# Fitting an antibody to a DUF5615 protein: worked variants

The target is a DUF5615 domain-containing protein from an unclassified Bacteroidota bacterium; the sequence shown may be one domain of it.

Target sequence: MKFLIDVCLGVLIEKKLSESFNYDFKNIRDIDSQMEDTNILKIAYNEKRIIITSDKDFGELIFKNKMKHHGILLLKFDDLPFNNRVDAIINILKNYNKYLDNNFCVYHNNKLRIKKL

The binder is an antibody Fv, a heavy-chain and a light-chain variable domain.

Starting design: VH: DVQLQESGPSLVKPSQTLSLTCSVTGDSVSSRDWSWIRKFPGNRLEYMGYVSYNGDTYYNPSLKSRISITRDTSKNQYYLDLNSVTTEDTATYYCANLERNYWGQGTLVTVSA VL: DIVLTQSPATLSVTPGNSVSLSCRASQSVFINLHWYQQKSHESPRLLIKYPKKRASGIPSRFSGSGSGTDFTLSINSVETEDFGMYFCQQSYNDVVTFGGGTKLEIK

Computed backbone of the complex, before any changes:
């Protein structure tokens, strides 16, 4: 599986994910840390990567502006301690990875759901 | 450290199948997309295709009916088969992963009678 | 197919001078354009991934710019080890293509 990790998740989460999985992770930080969300979507679509982000603005880009994607994992967990945020992402990528392909998924209140139009 | 090494014949007769092996160490063939690229005598580079981490393949349309890229995850190898070669297929062949910037050393294959 | 046209085909330069190499795409490739160097008898060496991001270990005299259809690789103060072939490569769609190359040679 191929992922694109948004800057907003932070370097420690990037490191934890690469240590926990042999997935193909690419970090926006390594391309352009100031990249606009529309350009993040273009890279992810062209490279067939699932975006992992906490930026809610992706919802508008997908559902209002109808931009293409191969999957988006939107994490709404800013209220959680760091270790709980890491554990949530690891659990999703380990046990629910097959639901991420081509879907807009939202993690909020300890639940993972697929958001549809 | 990740290393890629091409192996196979250096001379192939016209109309035969060119078969090459890429041996990968330091990374898993099942975890990445793996490509074949060739360089012609005039220094022109051609992307030939790839095999994906999930086994799906992509082939350059110019080679579509002649090319096959396969893998053996138990040997950590992937392969190129190019059918019905002509002298125009004389080139240095590279196995590669462009995303990770992994390249083999290249192997020169000459197609001649 | 997205055609990448590199110019000039050959560029003669005295070491210490600066040069610019052009790559033009037949249609927009957004920022999915990369630059490689290849010396005789060596594998291609990634210089710039995306228009501006230098690869690990690449000297700061190499820089890139552009987006869409027009891209430039710049070499400030060319050194003798910089002579060789330079290729652009696009990854915008599934049909990956390379440019025809620019040969950088000593004047």
């Amino acid at each position: 599986m191929k992922f694109l990790i948004d800057v907003c998740l932070g370097v420690l989460i990037e490191k934890k994910l690469s240590e926990s999985f042999n997935y193909d992770f690419k970090n926006i930080r390594d391309i352009d840390s100031q990249m606009e969300d529309t350009n993040i979507l273009k890279i992810a679509y062209n490279e067939k990567r699932i975006i992992i982000t906490s930026d809610k603005d992706f919802g508008e880009l997908i559902f209002k502006n109808k931009m293409k994607h191969h999957g988006i994992l939107l994490l709404k967990f800013d209220d959680l301690p760091f270790n709980n945020r890491v554990d949530a992402i690891i659990n999703i990528l380990k046990n629910y990875n097959k639901y991420l392909d081509n879907n807009f998924c939202v993690y909020h209140n300890n639940k993972l759901r697929i958001k549809k139009l | 450290d990740v290393q890629l090494q091409e192996s196979g014949p250096s001379l192939v007769k016209p109309s035969q199948t060119l078969s090459l092996t890429c041996s990968v160490t330091g990374d898993s063939v099942s975890s990445r997309d793996w490509s074949w690229i060739r360089k012609f005598p005039g220094n022109r580079l051609e992307y030939m295709g790839y095999v994906s981490y999930n086994g799906d393949t992509y082939y350059n349309p110019s080679l579509k009916s002649r090319i096959s890229i396969t893998r053996d995850t138990s040997k950590n190898q992937y392969y190129l088969d190019l059918n019905s070669v002509t002298t125009e297929d004389t080139a240095t062949y590279y196995c590669a992963n462009l995303e990770r910037n992994y390249w083999g050393q290249g192997t020169l294959v000459t197609v001649s009678a | 197919d997205i055609v990448l046209t590199q110019s000039p085909a050959t560029l003669s330069v005295t070491p210490g001078n600066s040069v610019s190499l052009s790559c033009r795409a037949s249609q927009s490739v957004f920022i999915n354009l990369h630059w490689y160097q290849q010396k005789s008898h060596e594998s291609p060496r990634l210089l710039i991934k995306y228009p501006k991001k230098r690869a690990s270990g690449i000297p700061s005299r190499f820089s890139g710019s552009g987006s869409g259809t027009d891209f430039t690789l710049s070499i400030n103060s060319v050194e003798t080890e910089d002579f060789g072939m330079y290729f652009c490569q696009q990854s915008y769609n599934d049909v990956v293509t390379f440019g025809g190359g620019t040969k950088l040679e000593i004047k």

Residues are numbered sequentially along each chain, not by an antibody scheme. All structures and binding outcomes here are computed, not measured.

In the starting model, the heavy chain covers the target's Met1, Lys2 and the stretch from Asn22 to Lys26. Heavy-chain Arg32 hydrogen-bonds to Asn22, Asp33 forms a salt bridge with Lys2, and Glu99 pairs with Lys26 and Arg49. The light chain lies over the target's helices: Phe30 rests on Asn39 and Lys42, Tyr50 hydrogen-bonds to Lys26 and Glu47, and Asp94 pairs with Lys48. Each variant below is compared with the parent, the best design so far.

## 1. Heavy-chain D33Y

Q: Give me a call on heavy-chain D33Y: keep, cut, or indifferent? In the parent, Asp33 sits in CDR-H1 and forms a salt bridge with the target's Lys2.

A: Cut; predicted binding worsens. The model does not settle on a placement for Tyr33, so no new contact can be read. The likely reason is charge: Tyr is neutral and cannot replace the acid that pairs with Lys2. The parent stays.

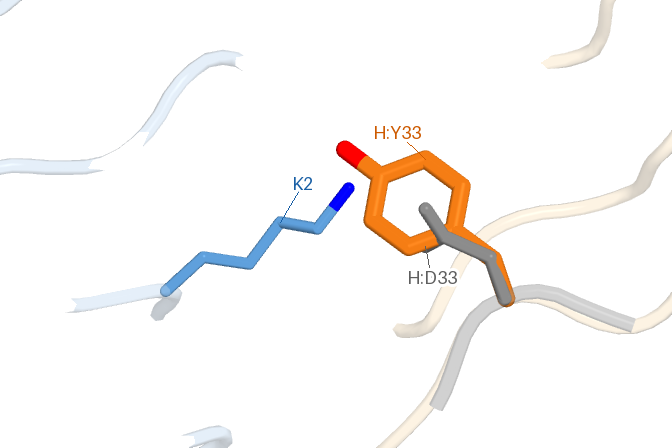
Heavy-chain D33Y laid onto the parent's pose, with the old side chain in gray, the new one in orange and the target's Lys2 in blue. Dashes in these pictures mark polar contacts in a single prediction; the text follows the consensus of the predictions, so the two can differ.

## 2. Heavy-chain Y53P

Q: My supervisor asked me to check this, so I would be grateful for your help: is the heavy-chain Y53P variant a better binder than the parent? Tyr53, in CDR-H2, packs against the target's Met1 and Lys2.

A: No, it is predicted to be a poorer binder. Pro53 has no reliable modelled position. Pro is smaller and lacks the aromatic ring, so it probably offers Met1 and Lys2 less surface to pack on. The parent is unchanged.

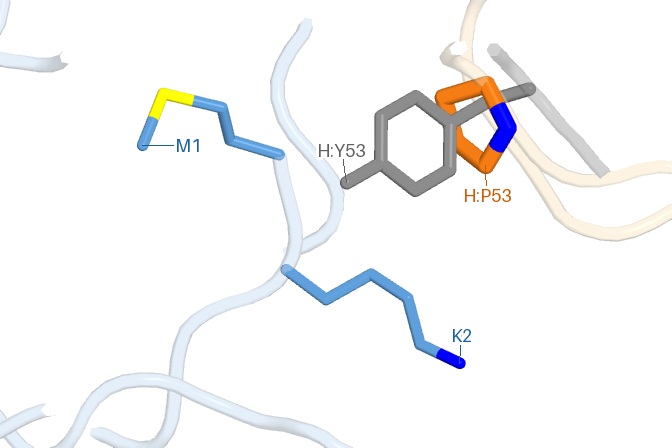
Heavy-chain Y53P beside the target's Met1 and Lys2.

## 3. Heavy-chain E99Q + R100Y, light-chain D94E

Q: Evaluate the effect of heavy-chain E99Q + R100Y with light-chain D94E on the affinity of the binder for the target. All three parent residues make salt bridges: Glu99 (CDR-H3) with Lys26 and Arg49, though it also lies near the like-charged Glu47; Arg100 (CDR-H3) with Asp24; and Asp94 (CDR-L3) with Lys48.

A: Predicted affinity decreases. None of the three new side chains is placed with confidence. Two swaps remove a charge that had an opposite partner on the target, which may be the cost, while D94E keeps its charge. The swaps come together, so none can be blamed alone. The parent stays.

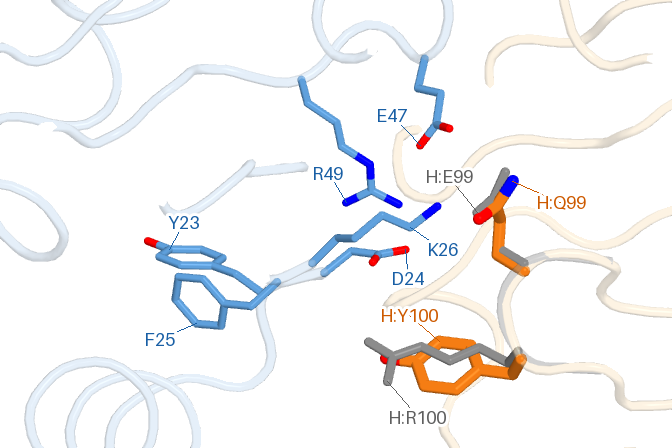
Heavy-chain E99Q and R100Y laid onto the parent's pose, near the target's Asp24, Lys26, Glu47 and Arg49.

## 4. Heavy-chain S31G + Y53F, light-chain D94S

Q: Give me a call on heavy-chain S31G + Y53F with light-chain D94S: keep, cut, or indifferent? Ser31 (CDR-H1) hydrogen-bonds to the target's Asn22, Tyr53 packs on Met1 and Lys2, and light-chain Asp94 forms a salt bridge with Lys48.

A: Cut; binding is predicted to worsen. The new residues' contacts are too uncertain to describe. One plausible contributor is D94S, since neutral Ser cannot form a salt bridge with Lys48, but the variant does not separate the three swaps. The parent carries on.

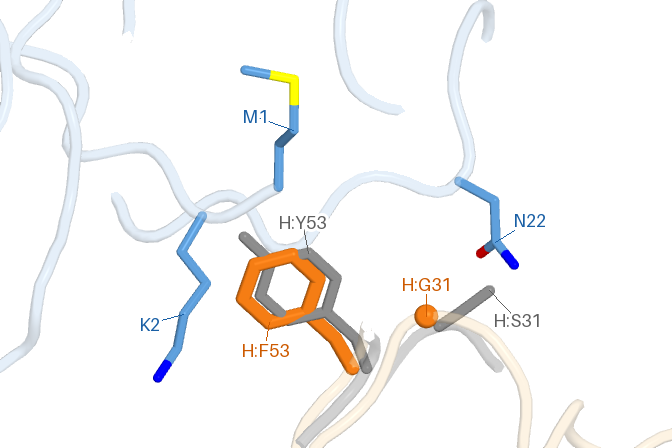
Heavy-chain S31G and Y53F laid onto the parent's pose, with the target's Met1, Lys2 and Asn22.

## 5. Heavy-chain R32N + R100N, light-chain Y92E

Q: A colleague wants this checked, and I'd welcome your help: is the variant with heavy-chain R32N + R100N and light-chain Y92E a better binder than the parent? Arg32 (CDR-H1) hydrogen-bonds to Asn22, both its side chain and its backbone. Arg100 forms a salt bridge with Asp24, and light-chain Tyr92 (CDR-L3) packs on Asn46.

A: No, the model expects a poorer binder. It gives no dependable placement for any of the new side chains. Asn is shorter than Arg, so at position 32 it may not reach Asn22 as well; the shares of the other two swaps are unknown. The parent remains the starting design.

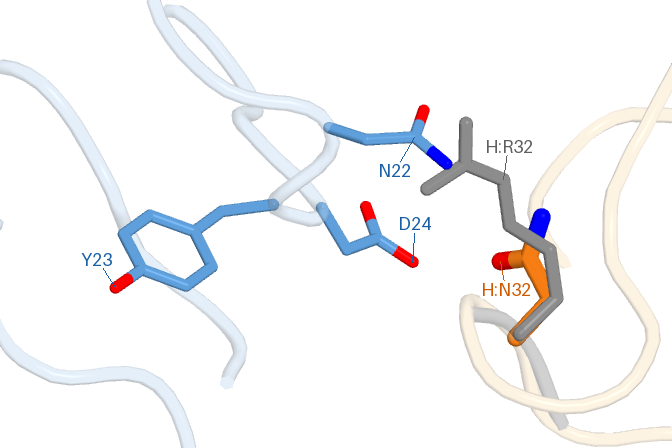
Heavy-chain R32N laid onto the parent's pose, with the target's Asn22, Tyr23 and Asp24.

## 6. Light-chain N32Y

Q: Evaluate the effect of light-chain N32Y on the affinity of the binder for the target. Asn32, in CDR-L1, only grazes the target's Asn46 and Glu47.

A: Predicted affinity increases. Tyr32 now packs on Asn46 and Glu47 and hydrogen-bonds to both, and the backbone of light-chain Asn93 gains a hydrogen bond to Asn46. In exchange, light-chain Tyr50 loses its hydrogen bond to Glu47 and Lys53 its packing on Asp30. The larger side chain probably fills space that Asn left open. This variant becomes the parent.

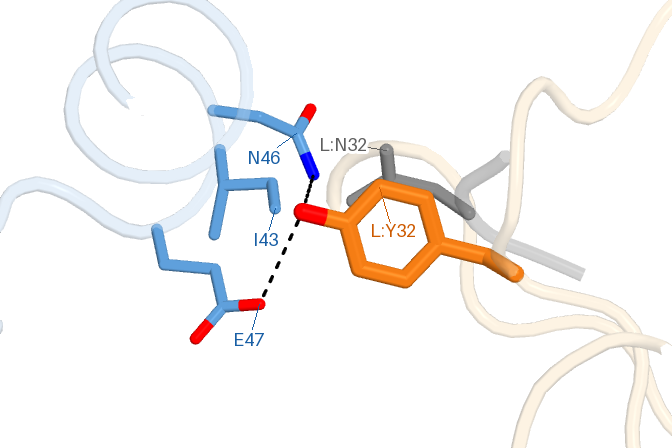
Light-chain N32Y near the target's Ile43, Asn46 and Glu47.

## 7. Heavy-chain R100N, light-chain Y32L + V95L

Q: Give me a call on heavy-chain R100N with light-chain Y32L + V95L: keep, cut, or indifferent? In the new parent, Arg100 merely brushes Asp24 and Phe25. Light-chain Tyr32 packs on and hydrogen-bonds to Asn46 and Glu47, and Val95 (CDR-L3) has no steady target contact.

A: Keep; predicted binding improves. Asn100 hydrogen-bonds to Asp24, Leu32 still packs on Asn46, and Leu95 touches nothing steadily. Heavy-chain Asp27 gains a hydrogen bond to Asn22. Glu99 trades its salt bridge with Lys26 for one with Lys2, though it now sits near the like-charged Asp24. Light-chain Ile31 loses its packing on Ile43, and Asn93 its backbone hydrogen bond. Asn100's new polar contact may help, but the gain belongs to the set. All three swaps carry forward.

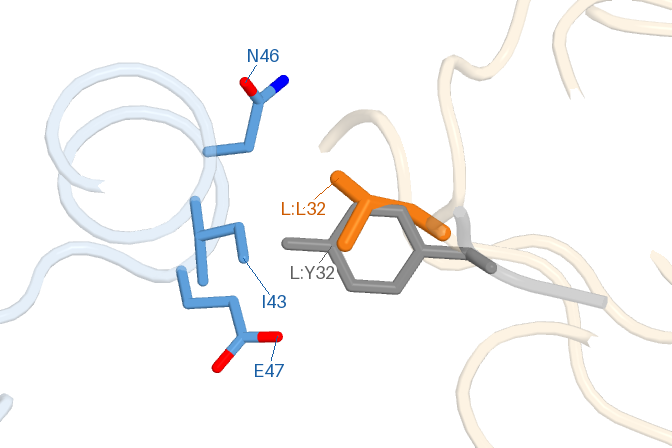
Light-chain Y32L near the target's Ile43, Asn46 and Glu47.

## 8. Light-chain Y50W

Q: Could you help me settle a point for my supervisor: is the light-chain Y50W variant a better binder than the parent? Tyr50, in CDR-L2, hydrogen-bonds to Lys26 and Glu47 and packs on Lys26 and Ile31.

A: No, it is predicted to be a much poorer binder. Trp50 still packs on Lys26 and Ile31, but both hydrogen bonds are gone. As the packing survives, the loss of polar contact is the likelier cause. The parent stays.

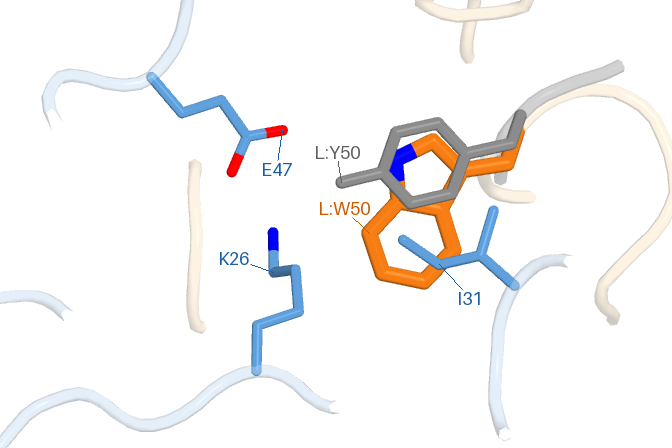
Light-chain Y50W with the target's Lys26, Ile31 and Glu47.

## 9. Heavy-chain R32F, light-chain S91P

Q: Evaluate the effect of heavy-chain R32F with light-chain S91P on the affinity of the binder for the target. Arg32 hydrogen-bonds to the Asn22 side chain and to the backbones of Asn22 and Tyr23, and packs on Asp24. Light-chain Ser91 (CDR-L3) has only a marginal contact with Asn46.

A: Predicted affinity decreases, and by a large margin. Neither new residue has a trustworthy position. Phe cannot make side-chain hydrogen bonds as Arg does, which probably matters here, though S91P may contribute too. The parent is kept.

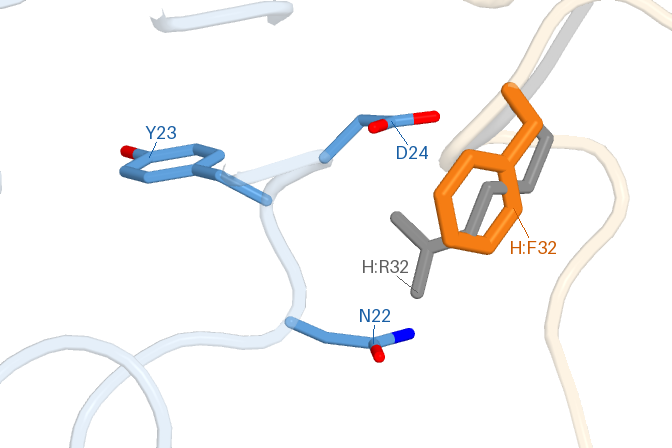
Heavy-chain R32F laid onto the parent's pose, with the target's Asn22, Tyr23 and Asp24.

## 10. Heavy-chain S31A, light-chain P51A

Q: Give me a call on heavy-chain S31A with light-chain P51A: keep, cut, or indifferent? Ser31 hydrogen-bonds to Asn22, while light-chain Pro51 (CDR-L2) has no steady target contact.

A: Keep; binding is predicted to improve. Ala31 only skims Asn22 and Asp24, and Ala51 still makes no steady contact. A hydrogen bond disappears and nothing visible replaces it, so the contacts do not explain the gain, nor show which swap brings it. Both carry forward in the new parent.

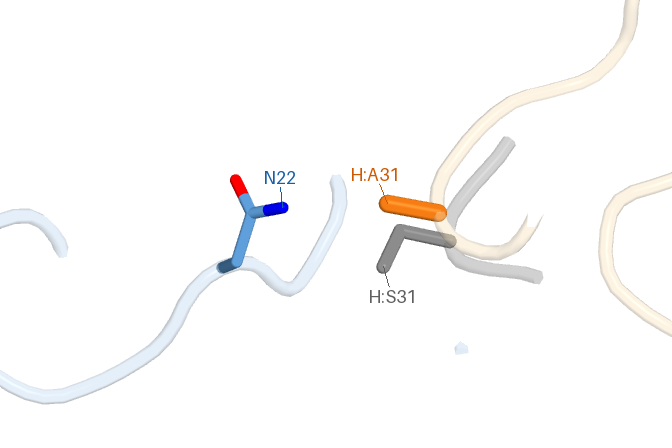
Heavy-chain S31A beside the target's Asn22.

## 11. Light-chain I31R + Y50F + Y92F

Q: I have been asked to verify this and would value your view: is the light-chain I31R + Y50F + Y92F variant a better binder than the parent? Ile31 (CDR-L1) lightly touches Met35 and Ile43. Tyr50 hydrogen-bonds to Lys26 and Glu47 and packs on both and on Ile31 of the target. Tyr92 packs on Asn46, and its backbone hydrogen-bonds there.

A: No, it is predicted to be far poorer. The model leaves all three new side chains unresolved. Phe50 lacks Tyr's hydroxyl, so lost hydrogen bonding is a reasonable suspect, but the swaps are not tested apart. The parent stays.

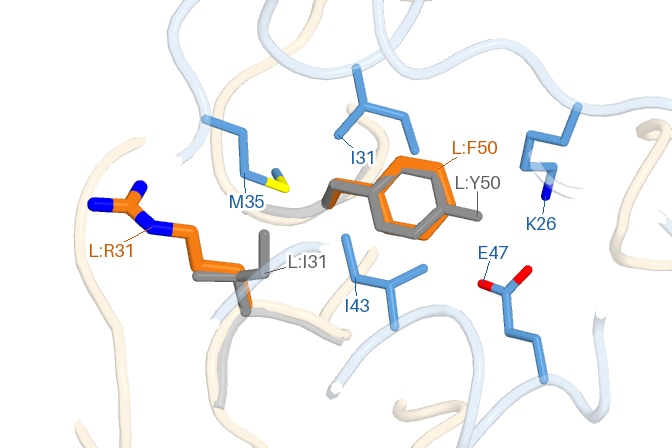
Light-chain I31R and Y50F laid onto the parent's pose, with the target's Lys26, Ile31, Met35, Ile43 and Glu47.

## 12. Light-chain Y50I + Y92S

Q: Evaluate the effect of light-chain Y50I + Y92S on the affinity of the binder for the target. The parent's Tyr50 still bonds to and packs on Lys26 and Glu47, and packs on Ile31; Tyr92 packs on Asn46 and bonds to it through its backbone.

A: Predicted affinity drops sharply. Contacts for Ile50 and Ser92 cannot be assigned. Both swaps remove an aromatic ring, and Ile50 also cannot hydrogen-bond through its side chain, so lost packing and polarity may both count. The parent is unchanged.

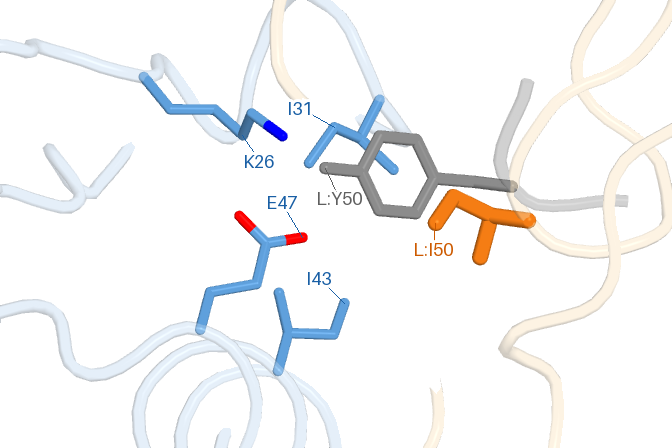
Light-chain Y50I with the target's Lys26, Ile31, Ile43 and Glu47.

## 13. Heavy-chain A31L + E99K, light-chain F30W

Q: Give me a call on heavy-chain A31L + E99K with light-chain F30W: keep, cut, or indifferent? Ala31 skims Asn22 and Asp24. Glu99 has salt bridges with Lys2 and Arg49, with Asp24 and Glu47 as like-charged neighbors. Light-chain Phe30 (CDR-L1) packs on Asn39, Lys42 and Ile43.

A: Cut; predicted binding worsens greatly. Leu31 packs on Asn22 and Trp30 keeps Phe30's contacts, but Lys99 only grazes Lys26, Glu47 and Arg49. The whole pose shifts: heavy-chain Arg32 loses its hydrogen bond to Asn22, heavy-chain Tyr50 its bond to Lys48, and light-chain Tyr50 its packing on Glu47. Reversing the charge at 99 probably hurts, since Lys cannot pair with Lys2 or Arg49, but the swaps are not separated. The parent stays.

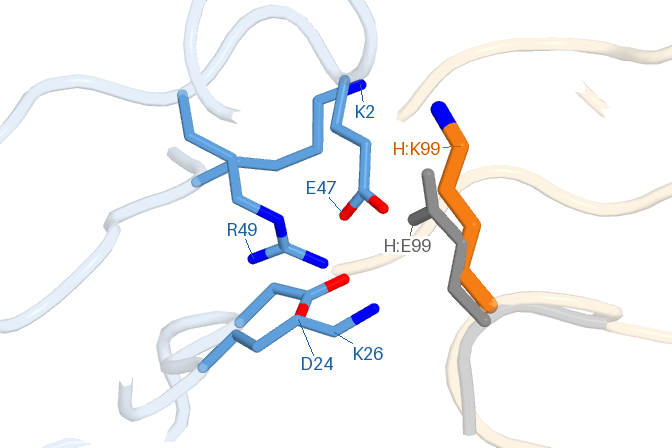
Heavy-chain E99K with the target's Lys2, Asp24, Lys26, Glu47 and Arg49.

## 14. Heavy-chain R32G

Q: One more check, with thanks for your help: is the heavy-chain R32G variant a better binder than the parent? Arg32 bonds to the Asn22 side chain and the backbones of Asn22 and Tyr23, and packs on Asp24.

A: No, it is predicted to be much the poorer binder. Gly32 barely meets Lys2 and Asp24. Heavy-chain Ala31 now packs on Tyr23 and Glu99 on Glu47, but heavy-chain Tyr50 loses its bond to Lys48, light-chain Phe30 its packing on Ile43, and light-chain Tyr92 its packing on Asn46. With no side chain to bond or pack, Gly probably leaves this patch unheld. The parent stays.

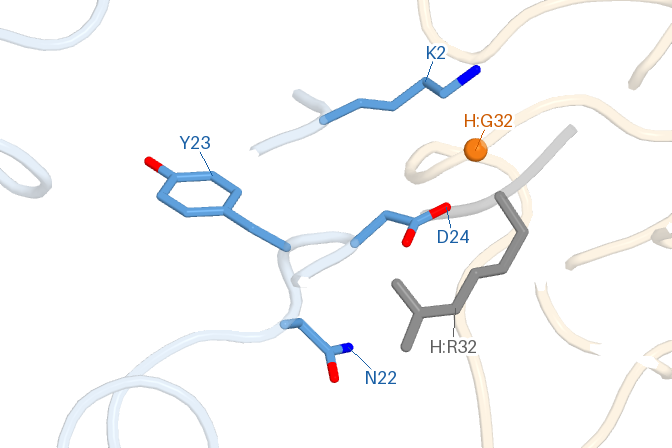
Heavy-chain R32G with the target's Lys2, Asn22, Tyr23 and Asp24.

## 15. Heavy-chain A31L + Y50F + Y53H

Q: Evaluate the effect of heavy-chain A31L + Y50F + Y53H on the affinity of the binder for the target. Ala31 skims Asn22 and Asp24, Tyr50 (CDR-H2) hydrogen-bonds to Lys48, and Tyr53 packs on Met1 and Lys2.

A: Predicted affinity decreases. Leu31 packs on Asn22, but Phe50 only brushes Lys48, His53 only brushes Met1, and Arg32 loses its hydrogen bond to Asn22. Phe50's missing hydroxyl may explain the lost bond to Lys48; how much each swap costs is unclear. The parent stays.

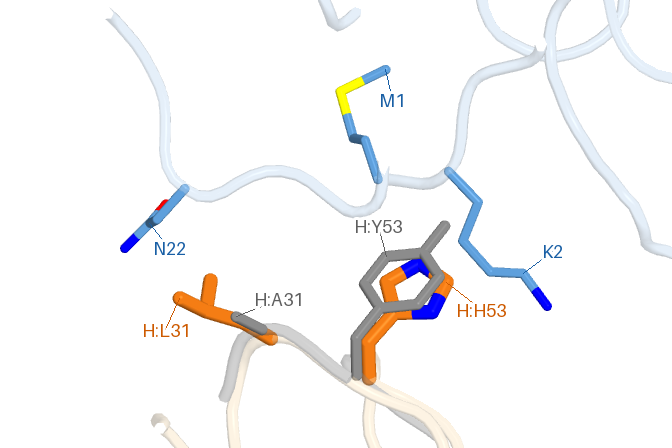
Heavy-chain A31L and Y53H with the target's Met1, Lys2 and Asn22.

## The best design

The best design is the parent from variant 10. Relative to the start it carries heavy-chain S31A + R100N and light-chain N32L + P51A + V95L, and it is predicted to bind far better.

Final design: VH: DVQLQESGPSLVKPSQTLSLTCSVTGDSVSARDWSWIRKFPGNRLEYMGYVSYNGDTYYNPSLKSRISITRDTSKNQYYLDLNSVTTEDTATYYCANLENNYWGQGTLVTVSA VL: DIVLTQSPATLSVTPGNSVSLSCRASQSVFILLHWYQQKSHESPRLLIKYAKKRASGIPSRFSGSGSGTDFTLSINSVETEDFGMYFCQQSYNDLVTFGGGTKLEIK

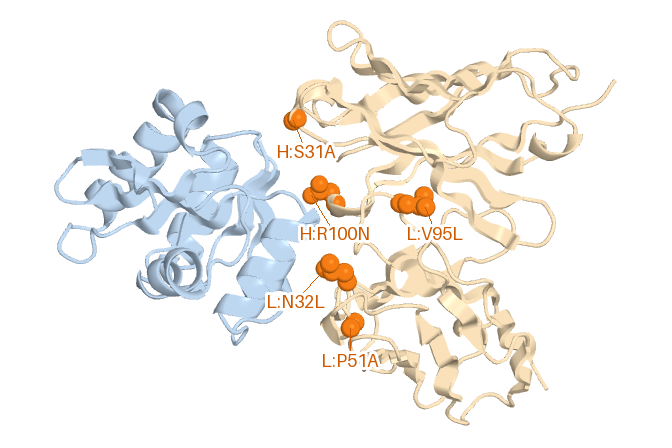
The whole final complex, with the target in pale blue, the binder in pale orange and the side chains that differ from the start as orange spheres.

## What this target wants from a binder

The predictions favor a long, hydrogen-bonding Arg at heavy-chain 32, against Asn22 and Tyr23. Gly alone there is far worse, and Asn and Phe also fail in company. They favor an acid at heavy-chain 33 facing Lys2, and an aromatic Tyr at heavy-chain 53 over Met1 and Lys2. An acid at heavy-chain 99 suits Lys2 and Arg49, although Gln and Lys were tried only alongside other swaps.

On the light chain, Tyr50 looks central: it needs both its ring and its hydrogen bonds to Lys26 and Glu47, and Trp alone is far worse. Position 32 favors a side chain large enough to pack on Asn46. Tyr92 and Asp94 also look worth keeping, with less certainty, because their swaps never came alone.

Heavy-chain 100 depends on context: Asn appears in both a worse and a better set. At heavy-chain 31, small Ala sits in a better pair, while Leu appears only in worse sets. What to avoid, on these predictions, is removing charges that face the target's Lys2, or trading hydrogen-bonding side chains at heavy-chain 32 and light-chain 50 for ones that only pack.